# A helical minibinder on a fungal plectin/eS10 domain

The binder covers an exposed β-sheet and its neighbouring loops on a fungal plectin/eS10 N-terminal domain-containing protein. Valines and tyrosines line this surface, with a tryptophan at one edge and glutamates along another. Two binder helices, joined by a loop, lie across it.

Target sequence: MLIPKEDRKKIHQYLFQEGVVVAKKDFNQPKHEEIDTRNLFVIKALQSLTSKGFVKTQFSWQYYYYTLTDEGIEHLREDLNIPEGILPVTRLQKAAPERQQNRGPRRAGAPQGEGYRRRAPRD

Starting binder: GKKLSKKEKEKMVAAARPILQQVAEQFRDYRSSPSVKRALRKIAKPFIKAGKGSPELKEALLRIIRELLRN

Backbone model:
């Protein structure tokens, strides 16, 4: 099946940005719920990426769950001409504030006046 | 909609859990990111819809997400 270049780009951009796509197995659904293209195009494009090792597919209860792999990130980066420093939002190093939303962690501490990293579960 | 039986709710939770686990493992170094929580909720949404909006099913799935993202 031929997918128009514009629609394929929408699908690839969404997958790179979000890291996950969920699609209902419903070939009569005219549009995907979050990507502005035909649902069938989403399923077929991601099936192709899955066969190449760029996406992992799981299926349950009439839905496909597609997750972009590390190899898939680099493939889409090249395909979309995305600069090396740009990462999917699911891979951004946004600091997790240590639960000190009011600052007041009772743990050990003190009033949390630290604008620094807390634990080191960042890469 | 019709009410789901307890068994049907349990079956849906059991089907969702491994998918949520795999995705949480994929992003394990970034699980404090709000975007990862959003991705997991995106996965849970079809199960909640198939469950006819059952509050018990929704809460069970959100609890799994919270546990997977703990710390």
């Amino acid at each position: 099946m031929l997918i128009p270049k514009e629609d394929r780009k929408k699908i690839h951009q969404y997958l790179f940005q979000e890291g996950v796509v969920v699609a209902k197995k419903d070939f009569n659904q005219p549009k995907h719920e979050e990507i502005d293209t035909r649902n069938l195009f989403v399923i077929k494009a991601l099936q192709s990426l899955t066969s190449k090792g760029f996406v992992k597919t799981q299926f349950s209860w009439q839905y496909y769950y597609y997750t972009l792999t590390d190899e898939g990130i680099e493939h889409l980066r090249e395909d979309l001409n995305i600069p090396e420093g740009i990462l999917p939002v699911t891979r951004l190093q946004k600091a997790a504030p240590e639960r000190q939303q009011n600052r007041g962690p009772r743990r050990a501490g003190a009033p949390q006046g630290e604008g620094y990293r807390r634990r080191a579960p960042r890469d | 909609g019709k009410k789901l039986s307890k068994k049907e709710k349990e079956k849906m939770v059991a089907a969702a859990r491994p998918i949520l686990q795999q995705v949480a493992e994929q992003f394990r170094d970034y699980r404090s990111s709000p975007s990862v929580k959003r991705a997991l909720r995106k996965i849970a949404k079809p199960f909640i819809k198939a469950g006819k909006g059952s509050p018990e099913l929704k809460e069970a799935l959100l609890r799994i997400i919270r546990e997977l993202l703990r710390n």

All structures and binding changes here are computed from predicted interfaces, not measured. Each mutant is made from the best design so far and compared with it, and its replacements carry forward only if it ranks better.

## 1. F27L and K42R

Binder F27, in the first helix, rests on target V20, T67, T90 and R91. K42, in the second, touches target V22, hydrogen-bonds to Y14 and forms salt bridges with E18 and E34.

Computed binding is essentially unchanged. Leucine loses V20 and T67, while arginine keeps Y14 and E34 but trades E18 and V22 for a bond to the V20 backbone. The replacements may be neutral or may cancel.

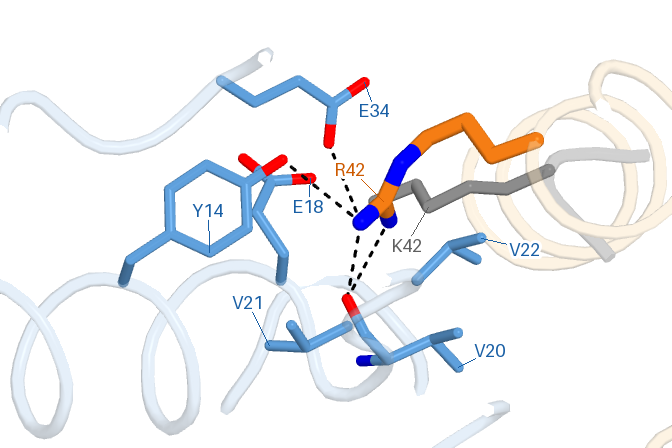
K42R beside target Y14, E18, V20 and E34, with the old side chain gray, the new one orange and target residues blue. The close-ups each come from a single predicted structure, whose polar contacts are dashed; some don't hold up in repeat predictions, and the text doesn't count them.

## 2. A15Y and Q22H

In the first helix, A15 touches target W61, while Q22 lies against target K56 and hydrogen-bonds to Q58.

This mutant ranks worse. Both new rings keep the same neighbours, but the bond to Q58 disappears. That loss may be responsible, although tyrosine's bulk could also contribute.

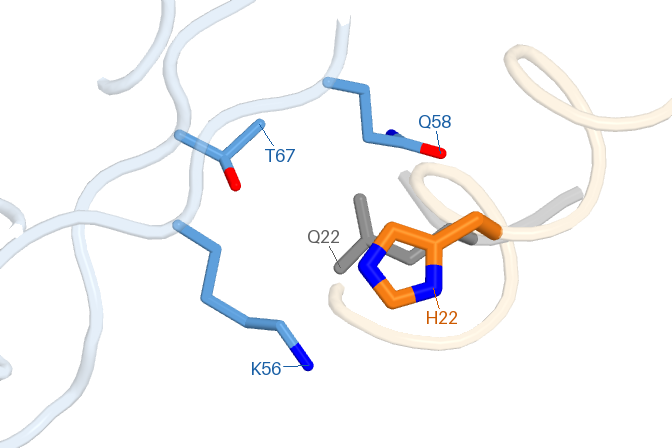
Q22H with target K56, Q58 and T67.

## 3. K42H

Histidine replaces the lysine that links target Y14, E18 and E34.

Computed binding goes down. H42 touches V22 and E34 without the hydrogen bond or salt bridges, and the binder shifts. Shorter and mostly uncharged, histidine probably suits this acidic patch poorly.

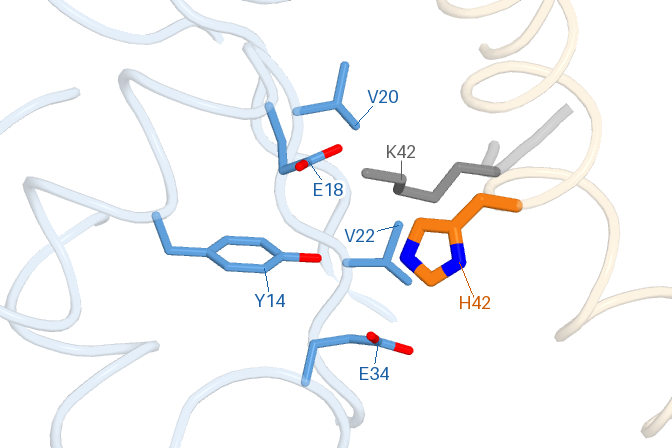
K42H among target Y14, E18, V22 and E34.

## 4. R38K and F47A

In the second helix, R38 pairs with target E18, and F47 nestles against target S60, W61 and Y65.

The pair ranks worse. Neither new side chain holds a lasting contact. Losing either the salt bridge or the aromatic packing could explain the decline.

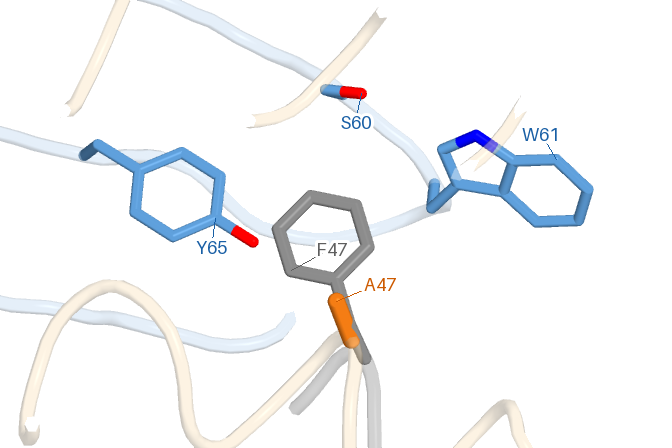
F47A beside target S60, W61 and Y65.

## 5. Y30R and A50Q

Y30, in the binder's loop, leans on target T90, R91 and Q93. A50, in the second helix, has no regular partner.

Computed binding goes up, and both replacements are kept. R30 makes no persistent contact here, but Q50 reaches target Y63 and hydrogen-bonds to the W61 backbone. The longer polar side chain plausibly helps, though neither replacement is tested alone.

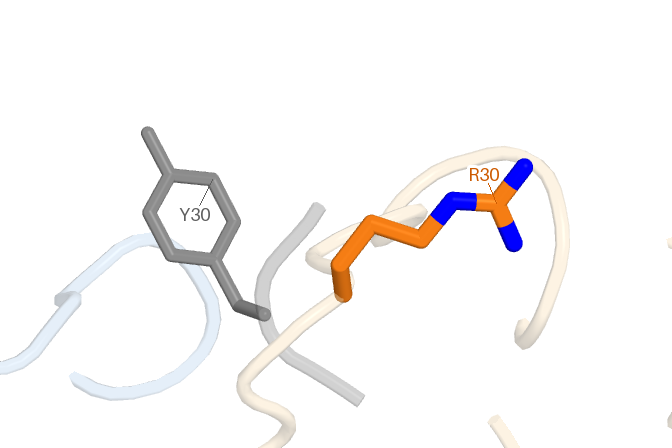
Y30R, with the old binder overlaid on the new pose and no target residue near enough to draw.

## 6. V36I and P46E

In the second helix, V36 grazes target T90, and P46 sits on target Y63 and Y65.

The mutant ranks far worse, and its position on the target cannot be predicted reliably. A charge may be unwelcome against the tyrosine rings, but there are no dependable contacts to confirm this.

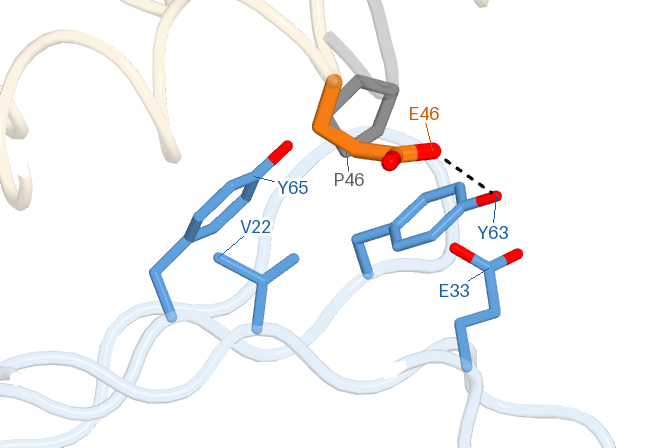
P46E with target V22, E33, Y63 and Y65.

## 7. K42E

This replacement reverses the charge of the lysine bridging target E18 and E34.

Computed binding drops sharply. E42 sits near the similarly charged E34, and binder Q26 and F27 also lose packing. Since the replacement stands alone, exchanging attraction for repulsion is the likely cause.

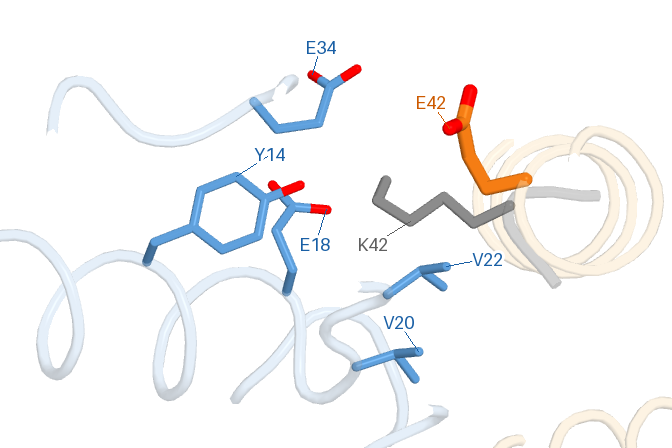
K42E near target Y14, E18 and E34.

## 8. R31Y

R31, in the binder's loop, has no stable contact with the target.

Tyrosine ranks better and is carried forward. It lies against target G19 and hydrogen-bonds to the F16 backbone, although binder Q26 and S35 lose some packing. Glycine leaves the backbone accessible, which probably offers the ring a place to settle.

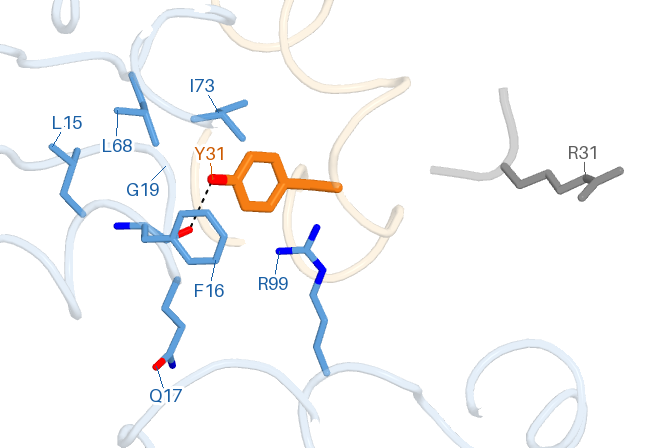
R31Y near target F16, Q17 and G19, with the old binder overlaid on the new pose.

## 9. V23I and A39V

Binder V23 and A39, one from each helix, both meet target V20.

Enlarging them sends computed binding down. V39 stays on V20, but I23 touches T67 instead, and binder I19, Q22 and F27 lose contacts. The space around V20 may be too tight for the added bulk.

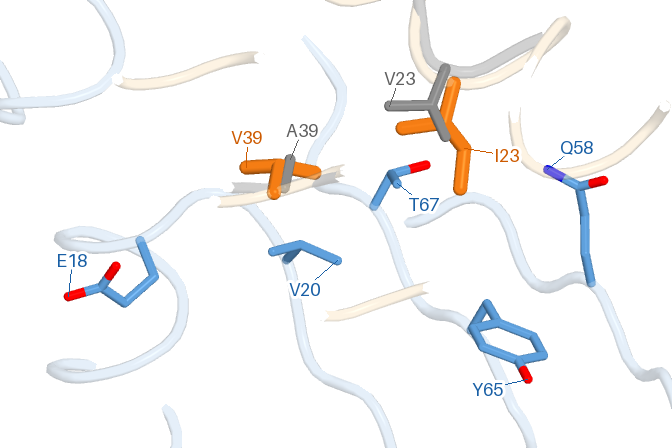
V23I and A39V around target V20, Y65 and T67, with the old binder overlaid on the new pose.

## 10. R38P and F47M

Binder R38 supplies a salt bridge to target E18, and F47 covers target S60, W61 and Y65.

The result ranks far worse. Proline loses the bridge, methionine retains only Y65, and the binder moves. Proline also lacks a backbone amide hydrogen and may distort the helix, compounding these losses.

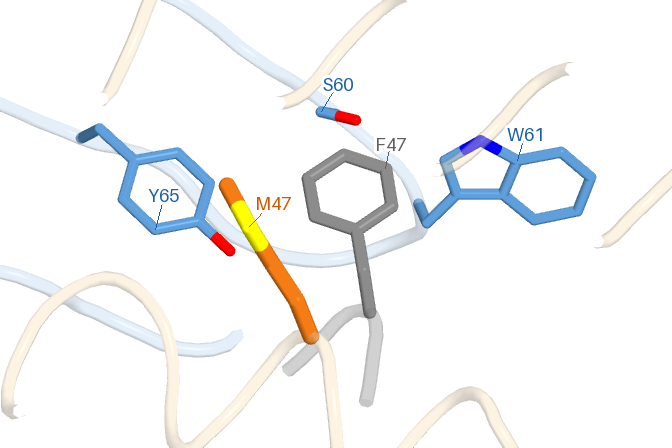
F47M beside target S60, W61 and Y65.

## 11. F27Y and I43Y

Binder F27 contacts target G19, V20 and T67, while I43 sits against target V20 and Y65.

Computed binding falls steeply. Y27 leaves G19 and V20 and bonds to the target's L68 backbone, while Y43 bonds to T67 and the Y66 backbone. These added hydrogen bonds do not explain the fall. Crowding, or the cost of stripping water from the hydroxyls, may outweigh them.

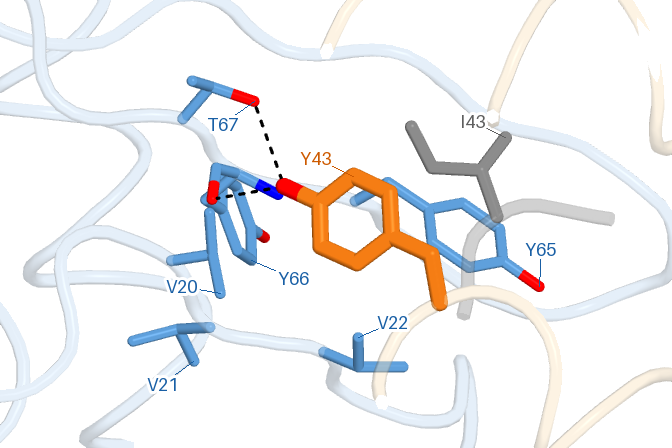
I43Y among target V20, Y65, Y66 and T67.

## 12. A15D and Q26R

In the first helix, A15 now only brushes target S60 and W61, and Q26 hydrogen-bonds to the target's L68 backbone.

This mutant ranks better and becomes the best design so far. D15 touches and hydrogen-bonds to W61, presumably through the indole NH. R26 gives up the backbone bond to lie on target T69, and binder Q22 gains a bond to T67. Either replacement could account for the gain.

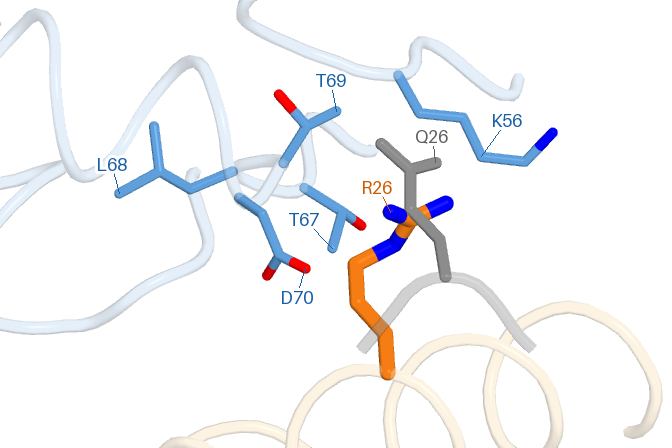
Q26R with target T67, L68, T69 and D70.

## 13. Y31Q and K42D

Binder Y31 now rests on target V89. K42 touches target V20, bonds to Y14 and pairs with E18.

Computed binding goes down by a large margin. Q31 merely skims target Q93 and K94, D42 hardly reaches V22, and binder R30 loses a salt bridge it has acquired with target D70. As in mutant 7, an acid at position 42 probably hurts, though removing the ring may too.

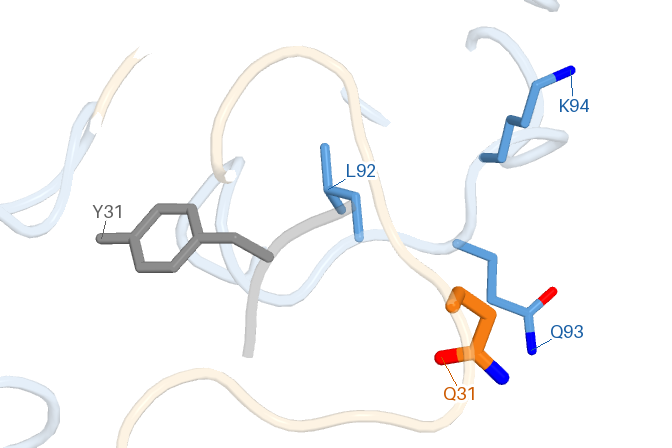
Y31Q near target L92, Q93 and K94, with the old binder overlaid on the new pose.

## 14. D15N and I43L

Binder D15 hydrogen-bonds to target W61, and I43 lies against target Y65.

Though chemically conservative, the pair ranks far worse. N15 touches W61 without the bond, L43 adds contact with V20, and binder R26 leaves T69. Asparagine's weaker acceptor or leucine's different branching may matter, but the contacts scarcely explain so large a loss.

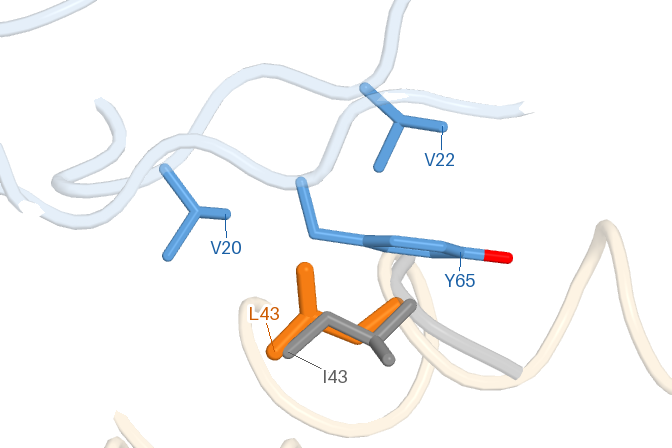
I43L beside target V20, V22 and Y65.

## 15. Y31F and S32R

In the binder's loop, Y31 touches target V89 and S32 touches target T90.

The ranking stays about level. F31 meets target P88 and V89, and R32 reaches Q93. In this arrangement the hydroxyl at position 31 seems dispensable, unless R32 compensates for it.

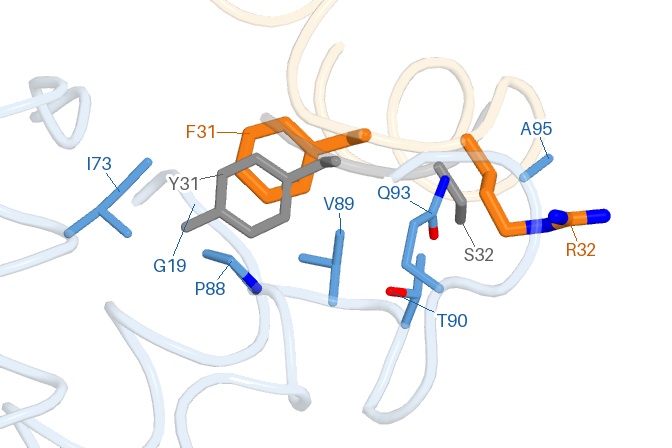
Y31F and S32R with target P88, V89, T90 and Q93.

## 16. P34S and K42R

P34, early in the second helix, has no consistent target partner. K42 engages target Y14, E18 and V20.

Computed binding goes up, and both replacements stay. S34 also lacks a partner, whereas R42 keeps the Y14 bond, touches V22 and bridges both E18 and E34. Binder R30 gains a backbone hydrogen bond with target V89. Arginine's broad charged group may span the glutamates better, but K42R brings no net gain alongside F27L in mutant 1, and S34 could help by relaxing the adjoining loop.

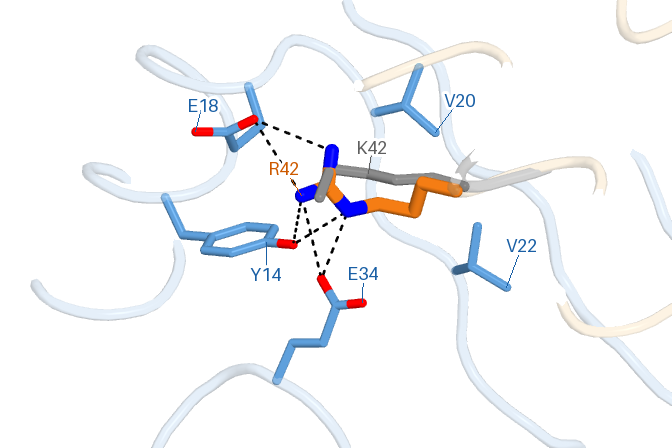
K42R among target Y14, E18, V22 and E34.

## What the target wants from a binder

Mutant 16 is the best design overall, with predicted binding far above the start. It carries A15D, Q26R, Y30R, R31Y, P34S, K42R and A50Q, and its interface is modelled with confidence.

Final binder: GKKLSKKEKEKMVADARPILQQVAERFRDRYSSSSVKRALRRIAKPFIKQGKGSPELKEALLRIIRELLRN

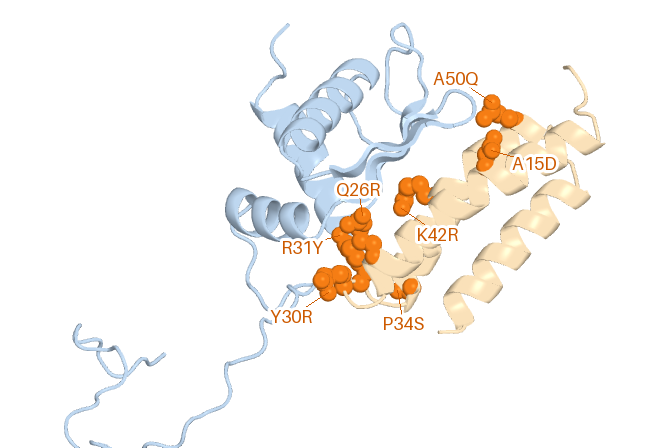
The final complex, with the target pale blue, the binder pale orange and side chains differing from the start as orange spheres.

The predictions favor a closely fitted nonpolar centre, with binder V23, F27, A39 and I43 around target V20, and I19, P46 and F47 on target Y65. At the acidic edge they favor positive side chains: R38 facing E18, and lysine or arginine at 42 between E18 and E34.

Around the rim, they favor hydrogen-bonding groups, with binder D15 and Q50 at target W61 and Q22 at target Q58 and T67. An aromatic ring suits loop position 31, the only gain traced to a single replacement. Binder R26 and R30 meet target T69 and D70, though their individual worth is uncertain.

The clearest things to avoid are an acid or histidine at position 42. Paired replacements also argue against enlarging or reshaping the central side chains, making them polar, removing the F47 ring or putting proline at 38. Extra hydrogen bonds in the centre do not by themselves ensure better predicted binding.